# Nanobody design against vacuolar protein sorting-associated protein 11 homolog

The target is the vacuolar protein sorting-associated protein 11 homolog of *Acropora digitifera*.

Target sequence: MHHFKAGILYLYEKAKLYQQILHYHMEQNEYGHVIDTCKKYGNLDTSLWVQALSYFARRETDCRSQIMEVLSHIDRGNLMSPLLVLQNLAHNSTATLAVVKDYIIHRLQLEDELIASDERYIRQYREESEKMRKEIRELKTRCVDRATVRIEERQPIAGLASDR

Starting nanobody, numbered sequentially like the target: EVQLAESGGGLVEPGGSLRLSCAASGRTNNIKSMGWGRQAPGKQRELVATITRRGRTKYVDSVKGRFTISRDNAKNTVYLQMNSLKPEDTAVYYCNAKLRDLFEPPTESWGQGTQVTVSS

The predicted pose of the binder on its target:
Amino acid sequence: MHHFKAGILYLYEKAKLYQQILHYHMEQNEYGHVIDTCKKYGNLDTSLWVQALSYFARRETDCRSQIMEVLSHIDRGNLMSPLLVLQNLAHNSTATLAVVKDYIIHRLQLEDELIASDERYIRQYREESEKMRKEIRELKTRCVDRATVRIEERQPIAGLASDR
Amino acid sequence: EVQLAESGGGLVEPGGSLRLSCAASGRTNNIKSMGWGRQAPGKQRELVATITRRGRTKYVDSVKGRFTISRDNAKNTVYLQMNSLKPEDTAVYYCNAKLRDLFEPPTESWGQGTQVTVSS
């Protein structure tokens, strides 16, 4: 298995299939190798950094440090518009919300806007957070069969959040 | 690593004009603002004009109305138009860039300088 892994990754590199190398490490949940792949080949294929951001933003585990590292490379290289960055980070977790706050402050400071303590900025951030939570609840509601089992429900689904 | 390249200095008579240029190269995406400082002999360097990414300018009082800072975002270049020059404007003029990378403290870069001499 390890011998086969090294062989196929070697062939991908020789064929310049950098996205296949990245995808392989993503499927194996090898977070460090995902980032290393971006560092090694990101100058040859900048889409790798963009894909890595999406990947870490969607992990169930806390990937705040990975998101921060990937995002700093995206920002330095101007690889994504700020809107697209925010869309990729809008997936829900406290880790992504913290990074979103820092990212918005950073963009405002670069554009000579008032710092994020402004009440409008705080209100907008809260509204975006609530919108994301609502979308997550709606998706969970859509994915869970809500057959009417009132007494035998093992876990009250949070606000009937899972179905559809 | 931002590199700043100044040009446009020289010798000019009082009342004359000069236009300085500063081209930024390298890692320029996170430049928050650019500007010009000057250092006369025996004096400390002073920042005389700044311009932000959105074009908001600031000037020290001694140059207001005489100096105009402007920028060309497509070329990462800032200009300092200096009119009504006085002997006290004689100094080495340095380009300045303030950078702010995500998750990093702010940093500052200075160019090598260009000499401006105002004398009859």
């Amino acid at each position: 298995m390890h011998h086969f892994k090294a062989g196929i990754l070697y062939l991908y590199e020789k064929a310049k299939l950098y996205q296949q190398i990245l995808h392989y490490h993503m499927e194996q949940n090898e977070y460090g190798h995902v980032i290393d792949t971006c560092k090694k080949y990101g100058n040859l294929d900048t889409s790798l950094w963009v894909q890595a951001l999406s990947y870490f933003a969607r992990r169930e585990t806390d990937c705040r440090s990975q998101i921060m590292e990937v995002l700093s490379h995206i920002d330095r290289g101007n690889l994504m518009s700020p809107l697209l960055v925010l869309q990729n980070l809008a997936h829900n977790s406290t880790a992504t919300l913290a990074v979103v706050k820092d990212y918005i402050i950073h963009r405002l400071q670069l554009e000579d806007e008032l710092i994020a303590s402004d009440e409008r900025y705080i209100r907008q951030y809260r509204e975006e957070s609530e919108k994301m939570r609502k979308e997550i609840r709606e998706l969970k509601t859509r994915c869970v069969d809500r057959a009417t089992v009132r007494i035998e429900e093992r876990q009250p689904i949070a606000g009937l959040a899972s179905d559809r | 690593e931002v590199q700043l390249a100044e040009s446009g200095g020289g010798l000019v008579e009082p009342g004359g004009s000069l236009r300085l240029s500063c081209a930024a190269s390298g890692r320029t995406n996170n430049i928050k603002s650019m500007g010009w400082g000057r250092q006369a002999p025996g004096k400390q360097r002073e920042l005389v004009a700044t311009i932000t990414r959105r074009g908001r300018t600031k000037y020290v009082d001694s140059v207001k109305g005489r100096f105009t800072i402007s920028r060309d975002n497509a070329k990462n270049t800032v200009y300092l138009q200096m009119n009504s020059l006085k002997p006290e404007d004689t100094a080495v003029y340095y380009c300045n860039a303030k950078l702010r990378d995500l998750f990093e403290p702010p940093t500052e870069s200075w160019g090598q300088g260009t000499q401006v001499t105002v004398s009859s």

All structures and binding outcomes here come from prediction, and none from experiment.

## Trial 1: aspartate 101 to tryptophan

The binder's Asp101, in CDR3, only grazes the target's Arg76 and His106. Mutating it to tryptophan seems to enhance predicted affinity, and this design becomes the baseline.

Trp101 packs against Arg76, probably because a broad aromatic ring suits arginine's flat guanidinium group. The binder's Arg27 also gains a hydrogen bond to the Arg76 backbone and is no longer close to that residue's positive charge.

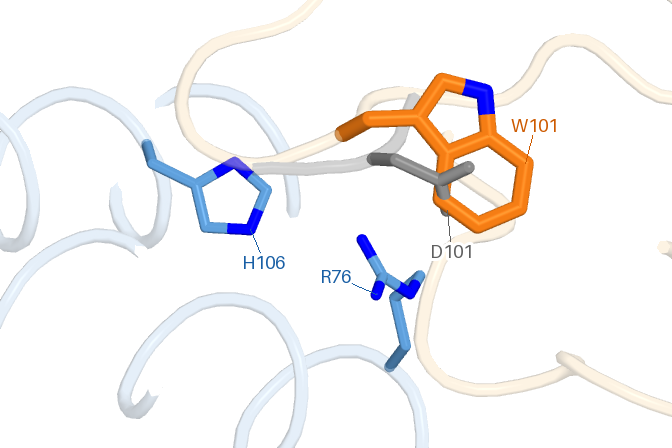
Aspartate 101 to tryptophan, with the old side chain in gray, the new one in orange, and the target's Arg76 and His106 in blue. Each close-up shows one of several predicted models, with close polar atoms joined by dashes; the text counts only contacts that most of the models share.

## Trial 2: threonine 52 to tyrosine

In the baseline, Thr52 of CDR2 rests against Glu113 in a target loop. With tyrosine here, the modelled complex stays about as stable as before, so Thr52 remains.

Tyr52 lies against the target's Asp112 instead, while the binder's Asn29 and Arg53 lose hydrogen bonds to the target backbone. The larger ring appears to exchange contacts without a net gain.

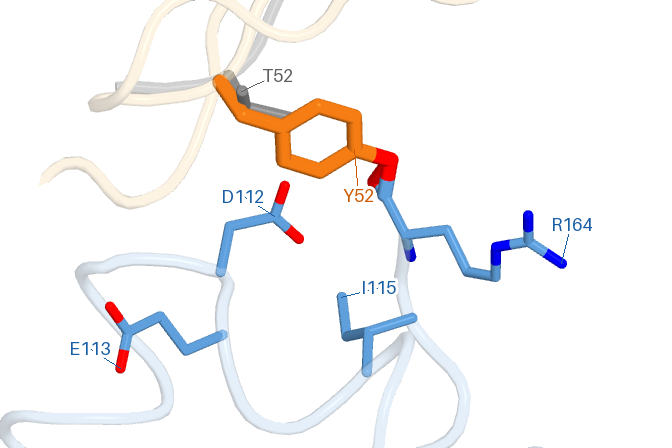
Threonine 52 to tyrosine, with the target's Asp112, Glu113, Ile115 and Arg164.

## Trial 3: asparagine 29 to glutamine

Asn29 of CDR1 hydrogen-bonds to the backbone of the target's Asp75 and packs against Asn78. For the binder carrying glutamine, predicted association is disfavored relative to the baseline, and the mutation is dropped.

Gln29 still meets Asn78 but loses the hydrogen bond. The longer amide may fit less well, though the missing bond alone does not establish the cause.

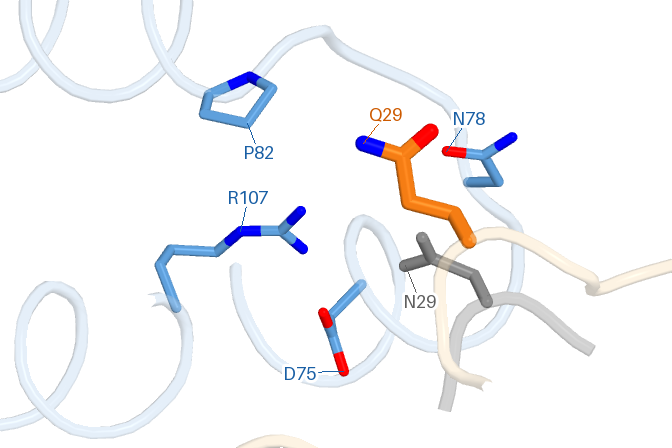
Asparagine 29 to glutamine, with the target's Asp75, Asn78, Pro82 and Arg107.

## Trial 4: arginine 54 to tyrosine

Arg54 of CDR2 lies against the target's Glu111. Tyrosine seems to diminish predicted affinity, so arginine stays.

Tyr54 hydrogen-bonds to Glu111 and packs against it and Leu114. However, the binder's neighboring Arg53 loses its packing on Glu111 and its bond to the Leu110 backbone. Those losses, and the removal of a positive charge beside an acidic stretch, probably outweigh the new contacts.

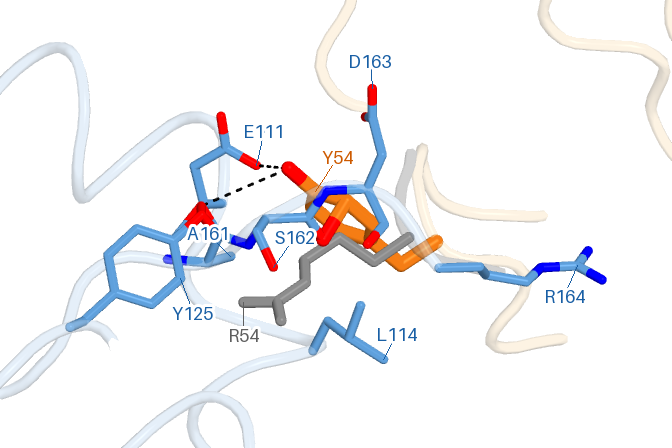
Arginine 54 to tyrosine, with target residues including Glu111, Leu114 and Tyr125.

## Trial 5: leucine 102 to tryptophan

Leu102 of CDR3 sits among the target's helical residues Leu71, Asp75, Tyr103 and His106. Owing to the mutation to tryptophan, the predicted complex weakens sharply, and Leu102 is retained.

The variant has no reliable placement on the target, so its contacts cannot be read. The site plausibly fits leucine closely and cannot accommodate an indole ring.

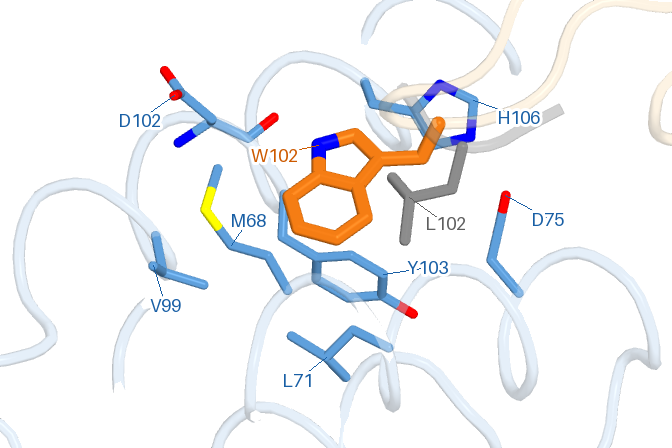
Leucine 102 to tryptophan, with target residues including Leu71, Asp75, Tyr103 and His106.

## Trial 6: asparagine 29 to tyrosine

This mutation again replaces the CDR1 asparagine that meets the target's Asn78 and the Asp75 backbone. For the binder carrying tyrosine, predicted association is on par with the baseline, which is kept.

Like glutamine, Tyr29 keeps the Asn78 contact and loses the backbone bond, so that bond appears dispensable. A new hydrogen bond from the binder's Thr52 to Asp112 may compensate, but the contacts do not clearly explain why the two replacements differ.

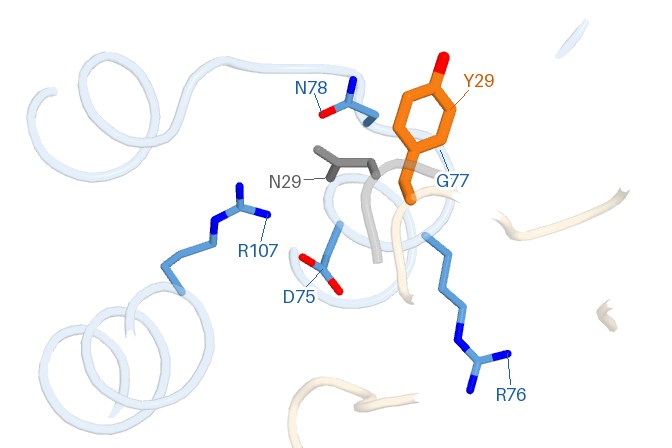
Asparagine 29 to tyrosine, with target residues including Asp75, Asn78 and Arg107.

## Trial 7: phenylalanine 103 to histidine

The binder's Phe103, in CDR3, packs against the target's Met68 and Asp102. Histidine seems to diminish predicted affinity greatly and is not adopted.

The model no longer settles on a convincing binding position. A smaller, more polar ring is probably a poor substitute against the nonpolar side chain of Met68.

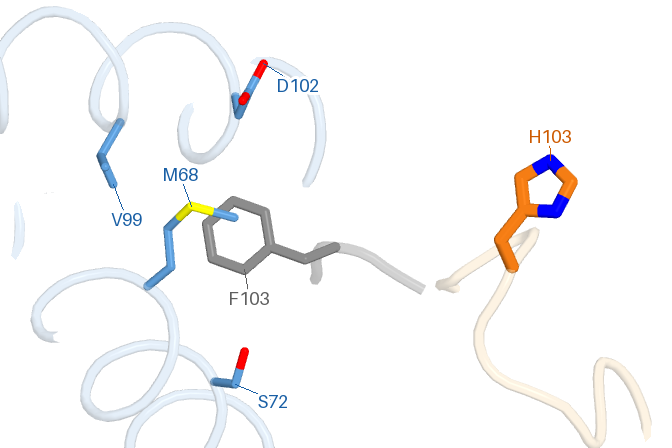
Phenylalanine 103 to histidine, laid onto the earlier design's pose, with the target's Met68, Ser72, Val99 and Asp102.

## Trial 8: leucine 102 to tyrosine

Tyrosine replaces the CDR3 leucine nestled against the target's Leu71, Asp75, Tyr103 and His106. Owing to this mutation, the modelled complex weakens severely, and the baseline stands.

As with tryptophan, the binder's placement becomes uncertain. The two results suggest that a bulky, rigid ring cannot take the place of this branched aliphatic side chain.

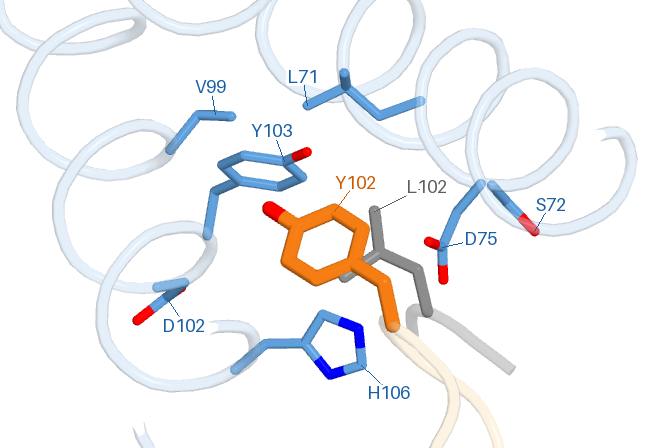
Leucine 102 to tyrosine, with target residues including Leu71, Ser72, Tyr103 and His106.

## Trial 9: arginine 100 to leucine

Arg100 of CDR3 leans on the target's Leu110. For the binder carrying leucine, predicted association is favored over the baseline, and Leu100 is carried forward alongside Trp101.

Leu100 packs against both Gln109 and Leu110, and the binder's Thr52 gains a hydrogen bond to Asp112. The arginine had no salt bridge to lose, and a compact hydrophobic group likely suits this helix surface better.

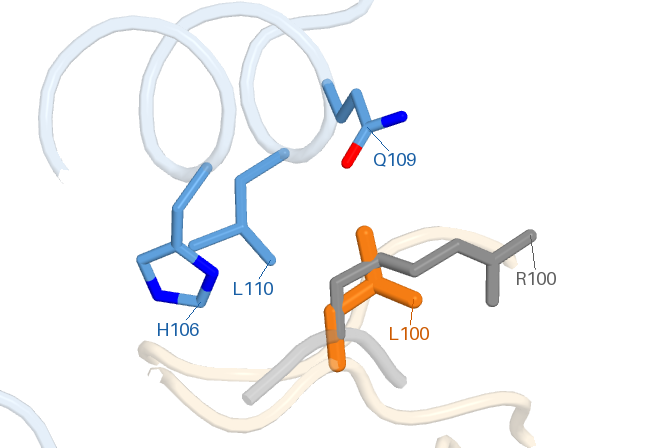
Arginine 100 to leucine, with the target's His106, Gln109 and Leu110.

## Trial 10: asparagine 30 to arginine

Asn30 of CDR1 hydrogen-bonds to the target's Asp75. Arginine seems to diminish predicted affinity by a wide margin, so Asn30 stays.

Arg30 forms a salt bridge with Asp75 but also approaches the target's positive Arg107, and the binder shifts. Some contacts form elsewhere, while the binder's Arg27, Asn29 and Thr52 lose contacts with Arg76, Asn78 and Asp112, respectively. Repulsion and extra length probably cost more than the salt bridge returns.

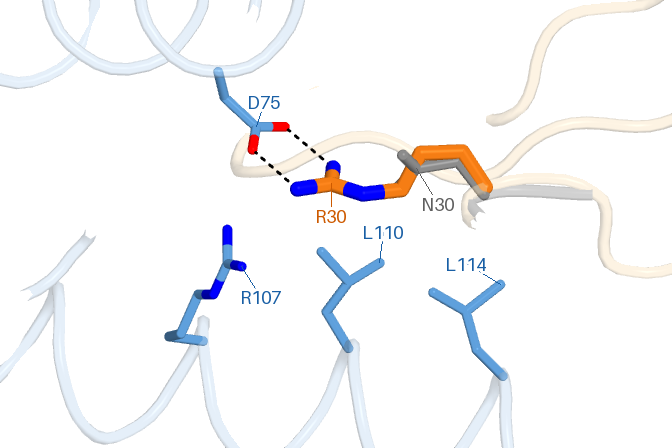
Asparagine 30 to arginine, with the old binder laid onto the new pose and the target's Asp75, Arg107, Leu110 and Leu114.

## Trial 11: leucine 102 to glycine

Glycine removes the CDR3 side chain that contacts the target's Leu71, Asp75, Tyr103 and His106. Owing to this mutation, the predicted complex weakens drastically, and leucine is kept.

No dependable arrangement of the complex emerges. Glycine presumably leaves the site empty and loosens the loop. Together with the aromatic variants, this points to a need for a nonpolar side chain of about leucine's size.

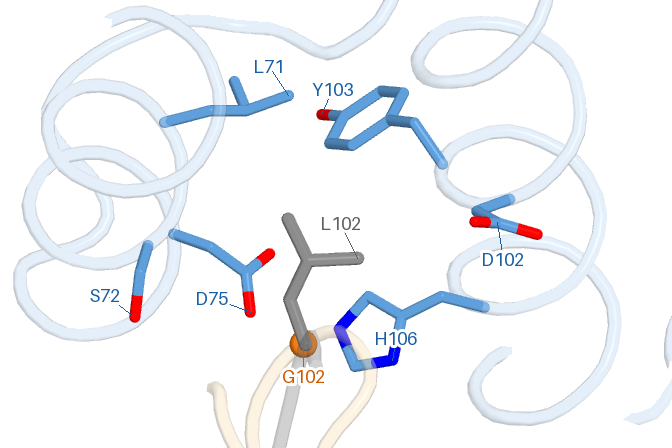
Leucine 102 to glycine, laid onto the earlier design's pose, with target residues including Leu71, Asp75, Tyr103 and His106.

## Trial 12: lysine 58 to aspartate

Lys58 of CDR2 has no lasting contact with the target. For the binder carrying aspartate, predicted association is about level with the baseline, and the mutation is not kept.

Asp58 also stays clear of the target, which likely explains why reversing the charge matters so little.

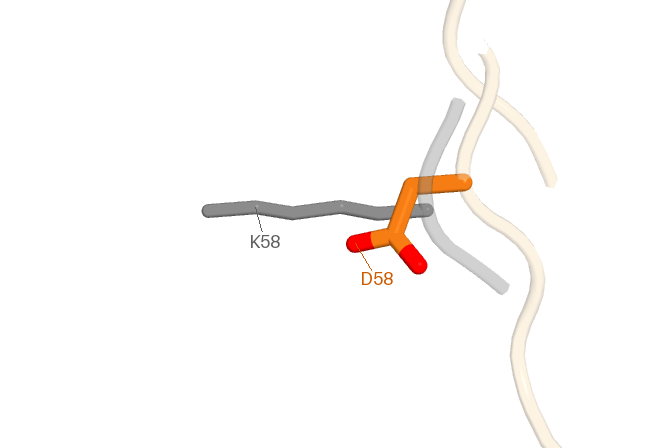
Lysine 58 to aspartate, with no target residue close enough to be drawn.

## Trial 13: glycine 55 to leucine

Gly55 of CDR2 does not consistently touch the target. Leucine seems to leave predicted affinity intact, and the baseline is unchanged.

Leu55 finds no stable partner either. The binder's Arg56 gains a bond to the Asp112 backbone, and Arg53 packs on Leu110 but nears the positive Arg107. These effects may cancel.

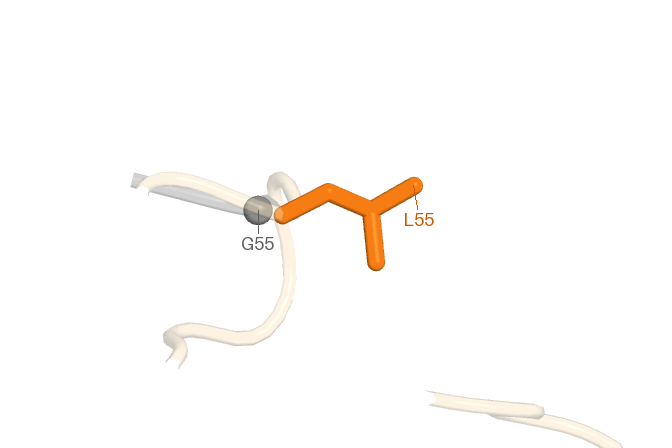
Glycine 55 to leucine, with no target residue near enough to be shown.

## Trial 14: serine 33 to threonine

Ser33 of CDR1 makes no persistent target contact. With threonine, the modelled complex holds about as well as before, so serine remains.

Thr33 is likewise out of contact. The binder's Lys32 gains a bond to the Gln109 backbone, and Arg53 again meets Leu110 while nearing Arg107, with no evident net benefit.

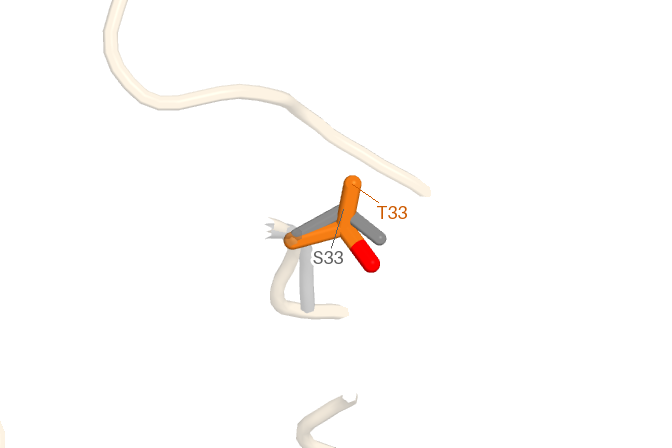
Serine 33 to threonine, with no target residue within drawing range.

## Trial 15: tryptophan 101 to leucine

Trp101 of CDR3 rests against the target's Arg76. For the binder carrying leucine, predicted association is disfavored relative to the baseline, and tryptophan is retained.

Leu101 only brushes His106, and the binder's Arg27 loses its bond to the Arg76 backbone. Neither aspartate nor leucine packs well on Arg76, suggesting that the large ring matters more than hydrophobicity alone.

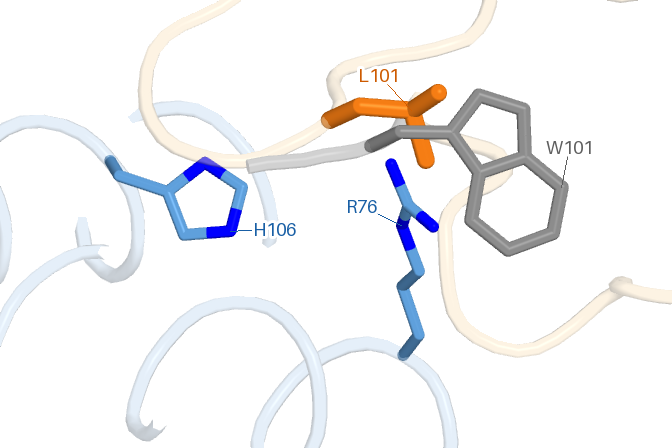
Tryptophan 101 to leucine, with the target's Arg76 and His106.

## Trial 16: arginine 27 to proline

Arg27 of CDR1 packs against the target's Arg76 and hydrogen-bonds to its backbone. Proline seems to enhance predicted affinity and joins Leu100 and Trp101 in the baseline.

Pro27 makes only a glancing contact with Arg76, and the binder's Leu102 no longer packs on Asp75, so the contacts do not explain the gain. Proline may stiffen CDR1, and removing a positive charge near Arg76 may also help.

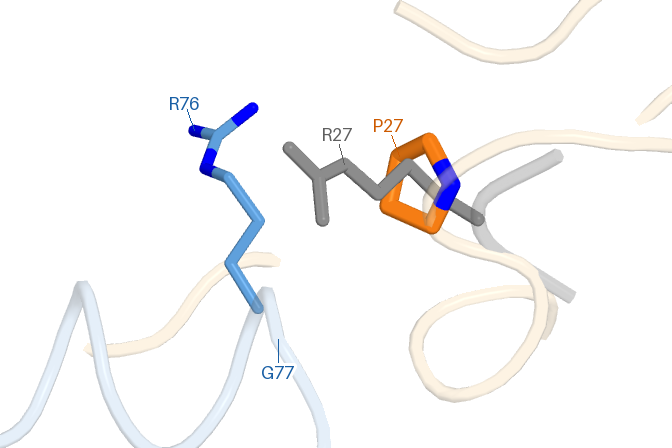
Arginine 27 to proline, with the target's Arg76 and Gly77.

## Trial 17: serine 33 to threonine

The same CDR1 mutation is made in the Pro27 baseline, where Ser33 still lacks a regular target contact. With threonine, the predicted complex stays essentially as before, and serine is kept.

Thr33 again does not engage the target, so its extra methyl group probably has little to act on.

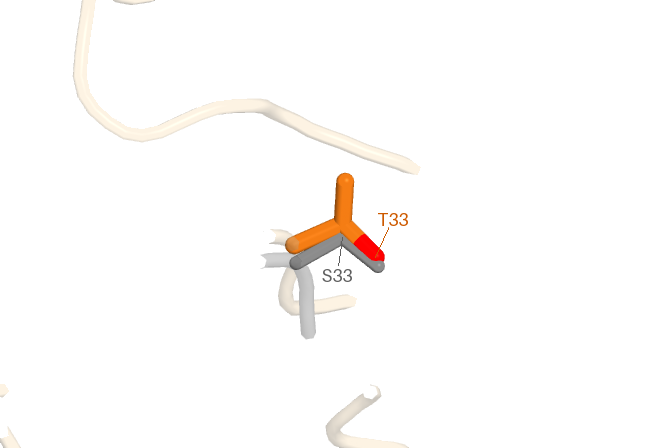
Serine 33 to threonine, with no target residue close enough to appear.

## The resulting design

The best design carries arginine 27 to proline, arginine 100 to leucine and aspartate 101 to tryptophan. It is predicted to bind far better than the starting nanobody, with moderate confidence in the modelled interface.

Final sequence: EVQLAESGGGLVEPGGSLRLSCAASGPTNNIKSMGWGRQAPGKQRELVATITRRGRTKYVDSVKGRFTISRDNAKNTVYLQMNSLKPEDTAVYYCNAKLLWLFEPPTESWGQGTQVTVSS

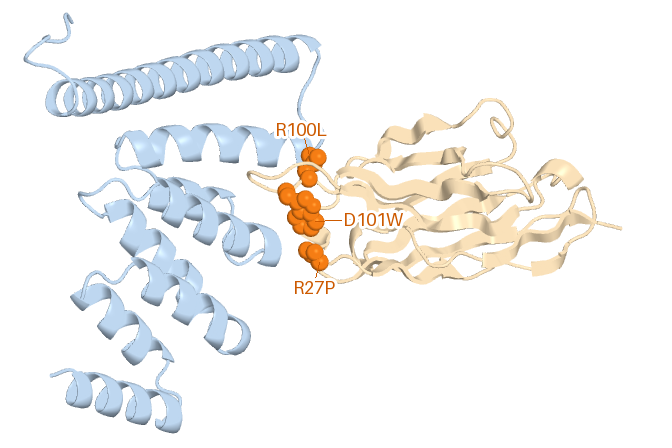
The whole final complex, with the target in pale blue, the binder in pale orange, and side chains that differ from the start as orange spheres.

## What the predictions favor

The predictions favor a hydrophobic CDR3 against the target's helices. The binder's Leu102 sits against Leu71, Tyr103 and His106, and its Phe103 against Met68 and Asp102. Neither tolerates the replacements tried. A large aromatic at binder position 101 suits Arg76, and leucine at 100 suits Gln109 and Leu110.

Around this core, the models favor a short, neutral hydrogen-bonding residue at binder position 30 for Asp75, and proline over arginine at 27. In the final model, the binder's Lys32, Arg53, Arg54 and Arg56 form salt bridges with the target's acidic stretch from Glu111 to Glu113, although only Arg54 is tested by mutation. Binder positions 33, 52, 55 and 58 accept the mutations tried without gain, while 29 accepts tyrosine but fares worse with glutamine.

The predictions argue against large rings or glycine at binder position 102, histidine at 103, tyrosine at 54, and a long positive side chain at 30, where reaching the target's Asp75 also means approaching Arg107.